# Editing a Minibinder Against a Phosphoesterase

The target is a phosphoesterase from Eubacteriales, or possibly one domain of it: MKLLVFSDSHGNPAYMQEMIARHRTADAVIFLGDGARDIEAMRVLYPETAFYSVRGNCDFGADLPDELVLDLGGARIFCTHGHNYNVKSDLYRAVCAARARKAGLLLFGHTHQPLEMYDDGLYILNPGSASGYRASCALVDISEAGILTNIIYRN

Its site spans two helices and a loop, where hydrophobic side chains lie among charged ones.

The binder starts as this 82-residue sequence: FSREIEELGRTLARLLRIIRESPEESGDISAEARFLLQKARDLLRRIRHERYDDLDDLERFVVNVLEKWLRYIERYYERRSQ

Structure prediction before any mutation:
């Protein structure tokens, strides 16, 4: 199971379009908020791709859930933009929320800072912002061997 | 997004799937691919004539990507007709 994870595109769809085109083997795309129209543009361009999206603090009126619990490739994944868990201050609340849902992987955004972390059975990942000069995303590989994460930059 | 833009996206995705699943040396364009190609051309023409000046930047971005895909598909079939 290969997942392509984006967040915080903020009206700039080009990076996501480039990365989806480069990673045709991805089984799904996960979007962590603050670009609801941008991810809808990706759904128009890639109608055969599975998309899972959550609402960010800037996505007013978007018809998206505030969070998701996904069971993909044998892993339980908790997806949140993170603004409701105050992730700009620290990760404690978001981690507790993920553990309460028995997740093996926490995906969050909001900070625009790519992060790969592991704590006591929980993988913690922020793909960074899918916008700007230092745009980034994450590739997640889920197998019976475990969870592998990689932060990818435009170059 | 408008219904025309969404339909163009679906039409081109179908064409790209047909190309991906066909051998390079399979010969002339199929009847399905010929129909879908003409449909895509008509949809893009309507979008440009009826809506283009009213599209925002994101919609124009999407239309520009779809037009590049249409031109790629056109060149793909042009080479095979030689």
């Amino acid at each position: 199971m290969k997942l392509l994870v984006f967040s915080d595109s903020h009206g700039n769809p080009a990076y996501m379009q480039e990365m989806i085109a480069r990673h045709r083997t991805a089984d799904a795309v996960i979007f962590l908020g603050d670009g609801a129209r941008d991810i809808e543009a990706m759904r128009v361009l890639y109608p055969e791709t599975a998309f899972y999206s959550v609402r960010g603090n800037c996505d007013f009126g978007a018809d998206l859930p505030d969070e998701l619990v996904l069971d993909l490739g044998g892993a339980r994944i908790f997806c949140t933009h993170g603004h409701n868990y105050n992730v700009k201050s620290d990760l404690y609340r978001a981690v507790c929320a993920a553990r309460a849902r028995k997740a093996g992987l926490l995906l969050f955004g909001h900070t625009h800072q790519p992060l790969e972390m592991y704590d006591d059975g929980l993988y913690i990942l922020n793909p960074g912002s899918a916008s700007g000069y230092r745009a980034s995303c994450a590739l997640v590989d889920i197998s019976e061997a475990g969870i592998l994460t990689n932060i990818i930059y435009r170059n | 997004f408008s219904r025309e833009i969404e339909e163009l996206g679906r039409t081109l995705a179908r064409l790209l799937r047909i190309i991906r699943e066909s051998p390079e040396e399979s010969g002339d364009i199929s009847a399905e691919a010929r129909f879908l190609l003409q449909k895509a051309r008509d949809l893009l023409r309507r979008i440009r004539h009826e809506r283009y000046d009213d599209l925002d930047d994101l919609e124009r971005f999407v239309v520009n990507v779809l037009e590049k895909w249409l031109r790629y598909i056109e060149r793909y079939y042009e080479r095979r007709s030689q």

All structures and outcomes here are computed, not measured, and each effect comes from comparing predicted interfaces. Every mutant is made from and judged against the parent sequence, the best design so far. Residues belong to the binder unless marked as the target's.

## Ala13Asp/Leu58Phe

Problem: Ala13 touches target Pro47, and Leu58 touches target Pro13, Arg37 and Ala41. What do an acid and a ring do here?

Solution: The mutant comes out behind in the prediction. Asp13 nears target Glu48, probably repelling it, while Phe58 trades target Pro13 and Ala41 for Gly11.

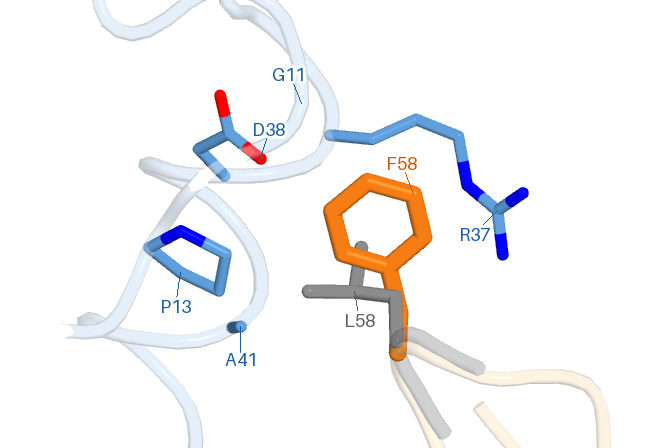
Leu58Phe, old side chain gray and new orange, with target Pro13, Arg37 and Ala41 in blue. In every panel, a dashed line is a polar contact in that particular model; the discussion ignores those that don't recur across predictions.

## Phe1Trp/Ala13Glu

Problem: Phe1 rests on target Glu40, Ala41 and Val44, and Ala13 on target Pro47. What if both grow?

Solution: Binding is predicted to be weaker. Trp1 loses target Glu40, and Glu13 again puts an acid beside target Glu48; either could be responsible.

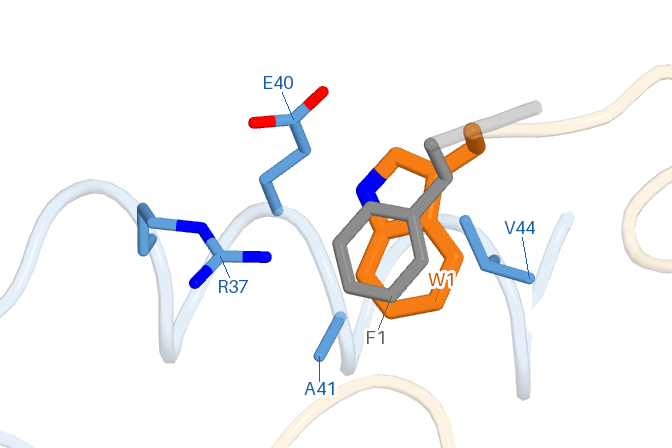
Phe1Trp beside target Glu40, Ala41 and Val44.

## Glu6Lys/Ala13Leu/Phe61Leu/Val65Lys

Problem: On helix 1, Glu6 and Ala13 face target Glu40 and Pro47. On helix 3, Phe61 covers target Pro13, Ala14 and Gln17, and Val65 meets target Leu45. How does replacing all four fare?

Solution: It gives a far poorer predicted binder, with no reliable placement. Lys65 may bring charge against a hydrophobic surface, but no edit is isolated.

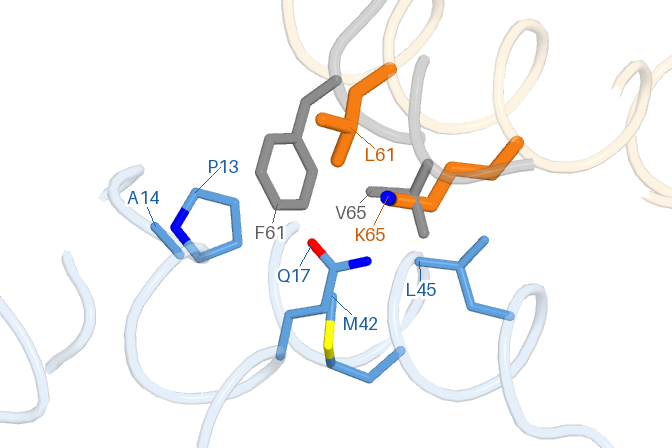
Phe61Leu/Val65Lys near target Pro13, Gln17 and Leu45.

## Phe1Met/Arg17Leu/Asp56Glu/Glu59Ile

Problem: Phe1 contacts target Val44, Arg17 and Asp56 form salt bridges with target Glu48 and Arg37 respectively, and Glu59 grazes that arginine. What follows these swaps?

Solution: They are predicted to diminish binding sharply, leaving the docking uncertain. Leucine cannot keep Arg17's salt bridge, which may contribute.

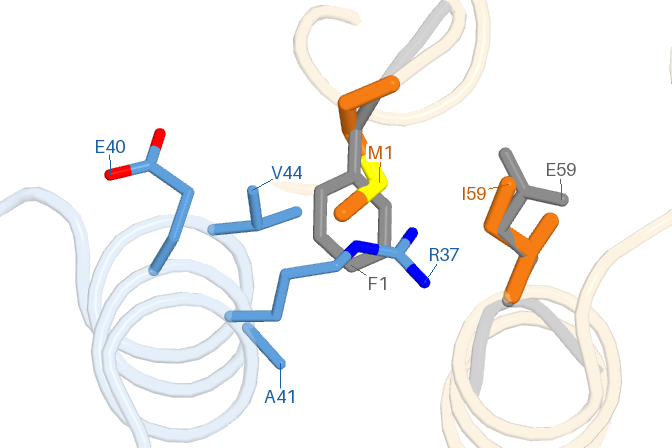
Phe1Met/Glu59Ile overlaid on the parent's pose, near target Arg37 and Val44.

## Phe1Leu/Arg17Gln/Glu59Arg/Val62Phe

Problem: Val62 sits against target Ala41 and Leu45. What if it becomes aromatic while Phe1, Arg17 and Glu59 change opposite target Val44, Glu48 and Arg37?

Solution: The mutant falls far behind in the prediction, without a trustworthy binding mode. Crowding at position 62 and a lost salt bridge are plausible causes.

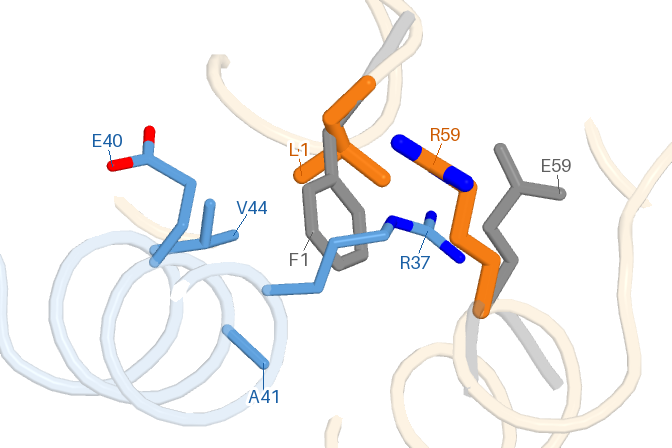
Phe1Leu/Glu59Arg overlaid on the parent's pose, near target Arg37 and Glu40.

## Arg10Ala/Asp56His/Glu59Arg/Val65Ala

Problem: Arg10 and Val65 touch target Pro47 and Leu45, while Asp56 and Glu59 face target Arg37. What comes of trimming the first pair and replacing the acids?

Solution: The edits are predicted to be very harmful, and no dependable complex emerges. Target Arg37 may now face repulsion where it had a partner.

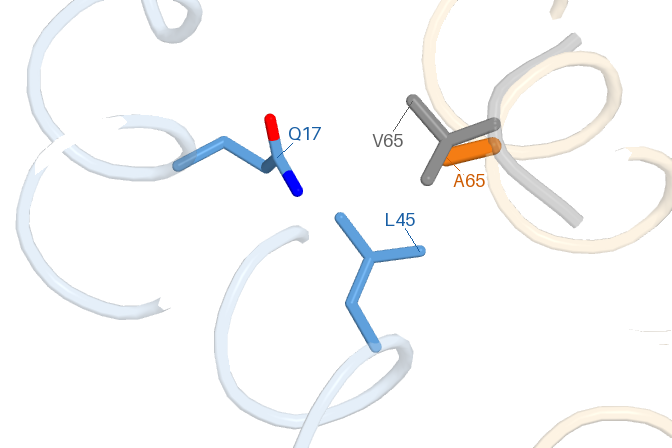
Val65Ala with target Gln17 and Leu45.

## Arg17His/Leu66Asp

Problem: Arg17 pairs with target Glu48, and Leu66 leans on target Leu45. How do histidine and aspartate compare?

Solution: This mutant is predicted to bind much more weakly, its position unresolved. Histidine is shorter and mostly neutral, and aspartate probably suits a leucine neighbour poorly.

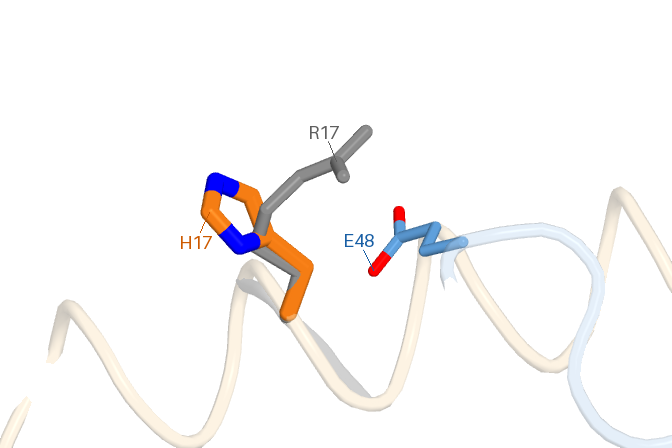
Arg17His overlaid on the parent's pose, with target Glu48.

## Phe1Leu/Arg17Lys/Arg20Thr/Val62Ala

Problem: Phe1 and Val62 share target Ala41, while Arg17 bridges to target Glu48 and Arg20 skims it. What if all four shrink?

Solution: Predicted binding diminishes greatly, with no convincing arrangement. Lysine keeps the charge, so lost reach or hydrophobic packing may be the cause.

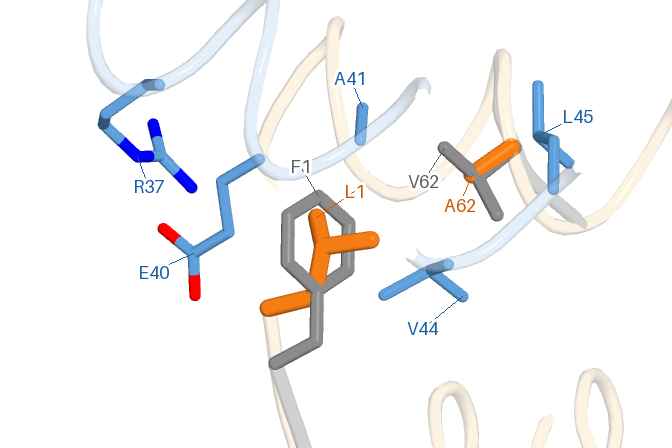
Phe1Leu/Val62Ala beside target Ala41, Val44 and Leu45.

## Glu6Arg/Gly9Ala

Problem: Glu6 lies near the like-charged target Glu40, and Gly9 hardly reaches target Val44 and Pro47. What do a charge reversal and an added methyl bring?

Solution: They are predicted to boost binding, and this becomes the parent sequence. Arg6 forms a salt bridge with target Glu40, both new residues touch target Val44, and Val65 gains target Gln17. Attraction replacing repulsion probably helps, and alanine may also steady helix 1.

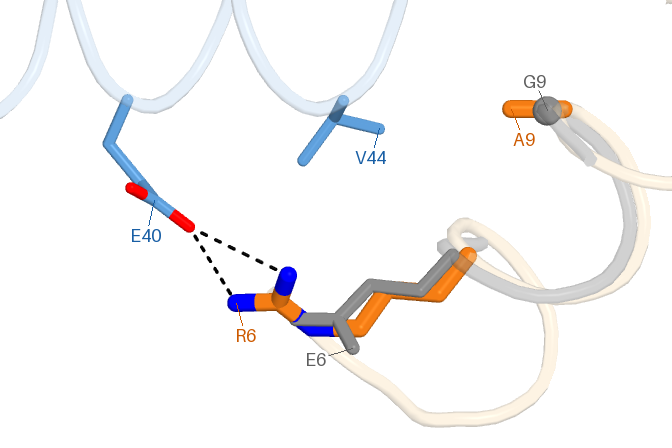
Glu6Arg/Gly9Ala with target Glu40 and Val44.

## Asp56Gly/Leu58Ile/Glu59Asp/Phe61Leu

Problem: Asp56, Leu58 and, marginally, Glu59 meet target Arg37, while Phe61 spans target Pro13, Ala14 and Gln17. How does reshaping this cluster turn out?

Solution: It yields a poorer predicted binder. Asp59 takes over the salt bridge, but Ile58 loses target Ala41 and Leu61 loses target Gln17, suggesting looser packing.

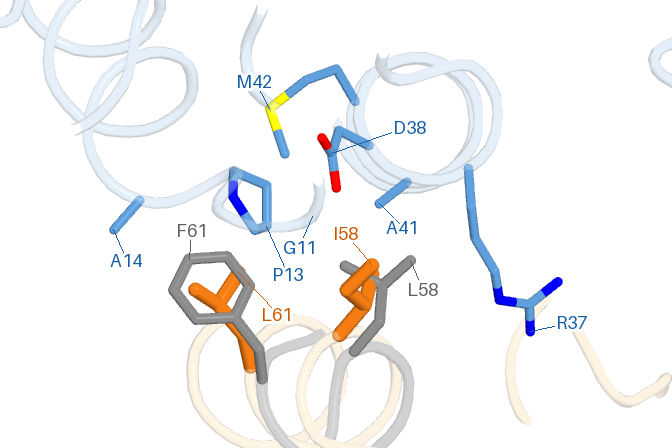
Leu58Ile/Phe61Leu near target Pro13, Ala14 and Arg37.

## Leu44Tyr/Asp53Pro/Asp54Arg/Trp69Glu

Problem: Leu44, Asp53 and Asp54, on helix 2, make no lasting target contact, whereas Trp69 lies against target Leu45 and Tyr46. What happens when all four change?

Solution: The mutant comes out ahead in the prediction and becomes the parent sequence. Glu69 only brushes those two residues, the helix 2 positions stay off the interface, and Ala13 gains target Glu48. These contacts do not readily explain the gain.

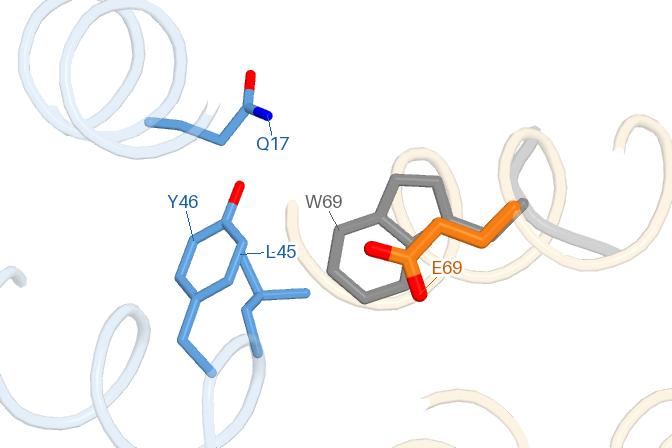
Trp69Glu with target Gln17, Leu45 and Tyr46.

## Arg10Leu/Phe61Tyr

Problem: Arg10 touches target Pro47, and Phe61 reaches target Gln17. What do a leucine and an added hydroxyl change?

Solution: The pair is predicted to be harmful. Both keep their contacts, and Tyr61 even hydrogen-bonds to target Gln17, so the contacts leave this unexplained.

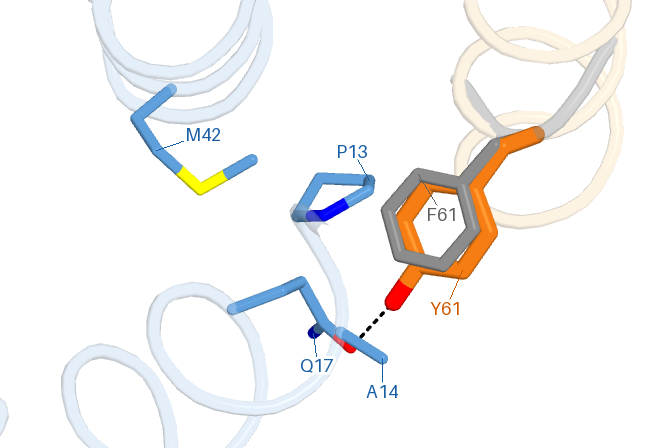
Phe61Tyr beside target Pro13, Ala14 and Gln17.

## Ala9Phe/Leu58Phe/Phe61Met/Glu69Ile

Problem: Ala9 meets target Val44, Leu58 and Phe61 share target Pro13, and Glu69 grazes target Leu45. How do four hydrophobic replacements fare?

Solution: They come out far behind in the prediction, with no credible placement. The rings at positions 9 and 58 may fit poorly.

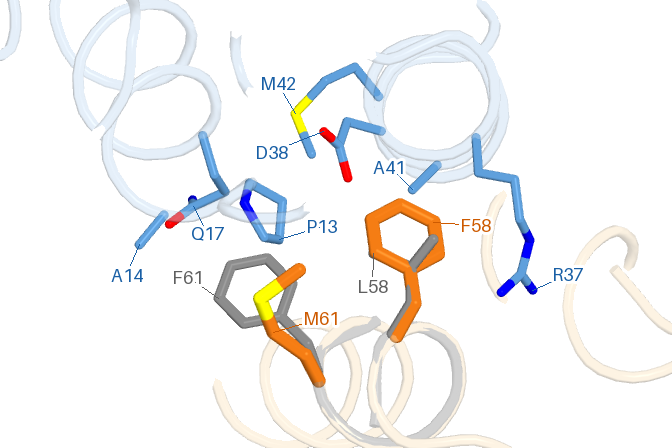
Leu58Phe/Phe61Met overlaid on the parent's pose, near target Pro13 and Arg37.

## Val62Phe/Leu66Val

Problem: Val62 and Leu66 both contact target Leu45. What if one grows and the other shrinks?

Solution: Much weaker binding is predicted. Phe62 adds target Val44, but Val66 scarcely reaches target Leu45, Phe1 loses target Glu40 and Val44, and Arg10 loses target Pro47. The ring may wedge the surfaces apart.

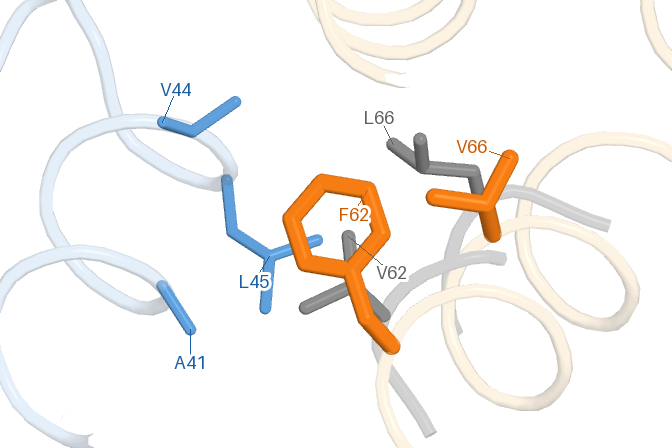
Val62Phe/Leu66Val with target Ala41, Val44 and Leu45.

## Glu24Pro/Glu25Gly

Problem: These loop glutamates have no persistent target contact. Does replacing them matter?

Solution: The edits are predicted to be harmless but bring no gain, and the parent sequence stays. The likely reason is that both remain outside the interface.

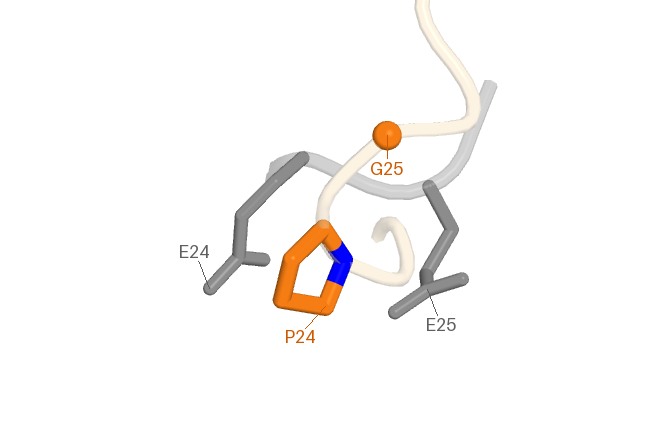
Glu24Pro/Glu25Gly, with no target residue close enough to draw.

## Ser30Thr/Arg75Asp

Problem: Neither Ser30, in a loop, nor Arg75, on helix 3, steadily touches the target. What do a methyl and a charge reversal do?

Solution: Predicted binding is about unchanged, and the edits are not kept. Neither new residue engages the target, which probably explains it.

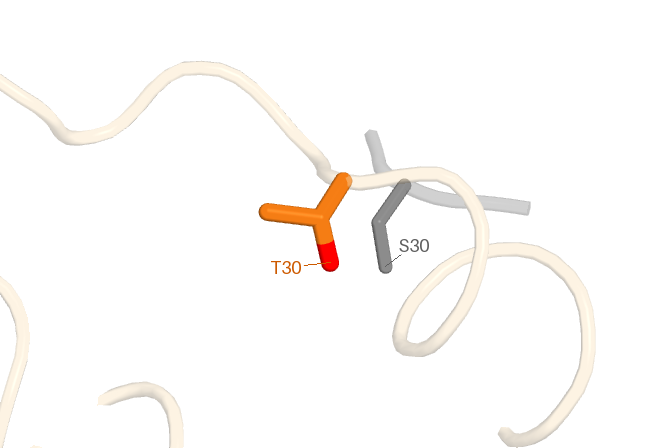
Ser30Thr, with no target residue in drawing range.

## Phe1Tyr/Leu58Asn

Problem: Phe1 and Leu58 both cover target Ala41. What if they become more polar?

Solution: The mutant is a much poorer predicted binder. Asn58 hydrogen-bonds to the backbone of target Arg37, but both positions lose target Ala41, and Arg6 and Ala9 lose target Val44. The bond apparently cannot repay the lost packing.

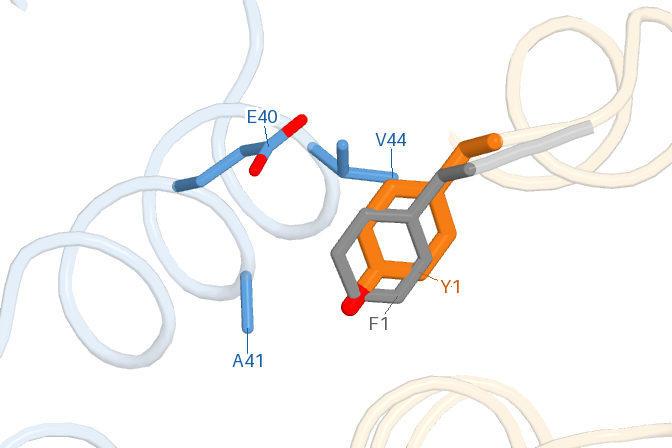
Phe1Tyr near target Glu40, Ala41 and Val44.

## Ala9Arg/Ala13Leu/Leu58Glu/Phe61Leu

Problem: Ala9 touches target Val44, Ala13 touches target Pro47 and Glu48, and Leu58 and Phe61 share target Pro13. What do two charges and two leucines do?

Solution: They are predicted to diminish binding severely, and the complex is too uncertain to read. Charges on hydrophobic contacts may be responsible.

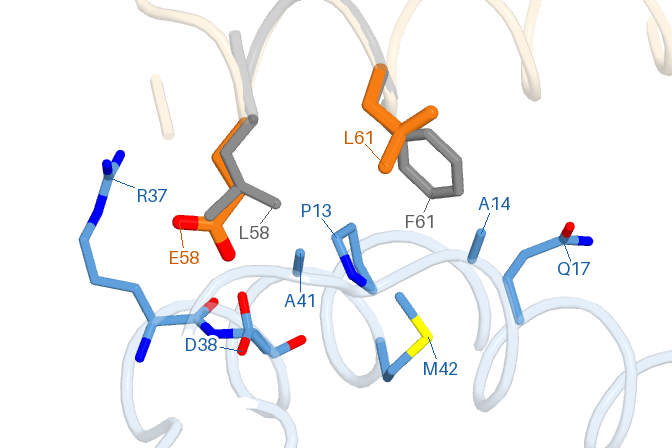
Leu58Glu/Phe61Leu overlaid on the parent's pose, near target Pro13, Arg37 and Asp38.

## Leu58Tyr/Val62Leu

Problem: Leu58 and Val62 both rest on target Ala41. How do larger side chains compare?

Solution: The mutant is predicted to bind far more weakly. Both keep their contacts, and Tyr58 adds target Gly11 and Asp38, hydrogen-bonding to the latter, while Arg20 nears the like-charged target Arg24. Crowding or repulsion is possible, but the contacts give no clear answer.

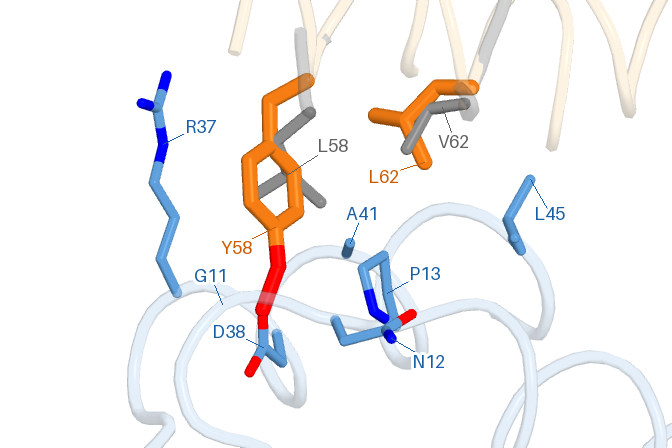
Leu58Tyr/Val62Leu with target Pro13, Asp38, Ala41 and Leu45.

## What this target wants

The best design carries Glu6Arg/Gly9Ala and Leu44Tyr/Asp53Pro/Asp54Arg/Trp69Glu. It is a far better predicted binder than the start, with a confidently modelled interface: FSREIRELARTLARLLRIIRESPEESGDISAEARFLLQKARDLYRRIRHERYPRLDDLERFVVNVLEKELRYIERYYERRSQ

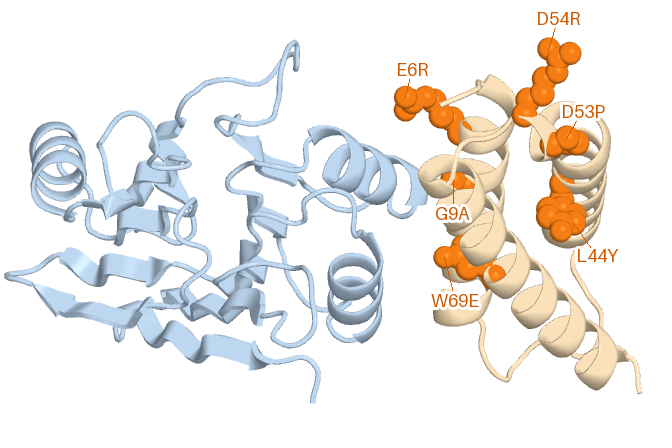
The final complex, target pale blue and binder pale orange, with side chains that differ from the start as orange spheres.

The predictions favor a closely fitted hydrophobic centre. Phe1 and a small Ala9 meet target Val44, Leu58 and Phe61 cover target Pro13, and aliphatic Val62, Val65 and Leu66 surround target Leu45. Arg10 and Ala13 rest on target Pro47, while position 69 need not be aromatic.

Around that centre, they favor opposite charges: Arg6 for target Glu40, Arg17 for target Glu48 and Asp56 for target Arg37.

They disfavor acids at position 13, aromatic rings at 58 or 62, polar replacements at 58, 65 or 66, and giving up Phe1, Arg17 or Phe61. New hydrogen bonds rescue none of the mutants that make them. Because every mutant combines edits, each preference for a single position remains an inference.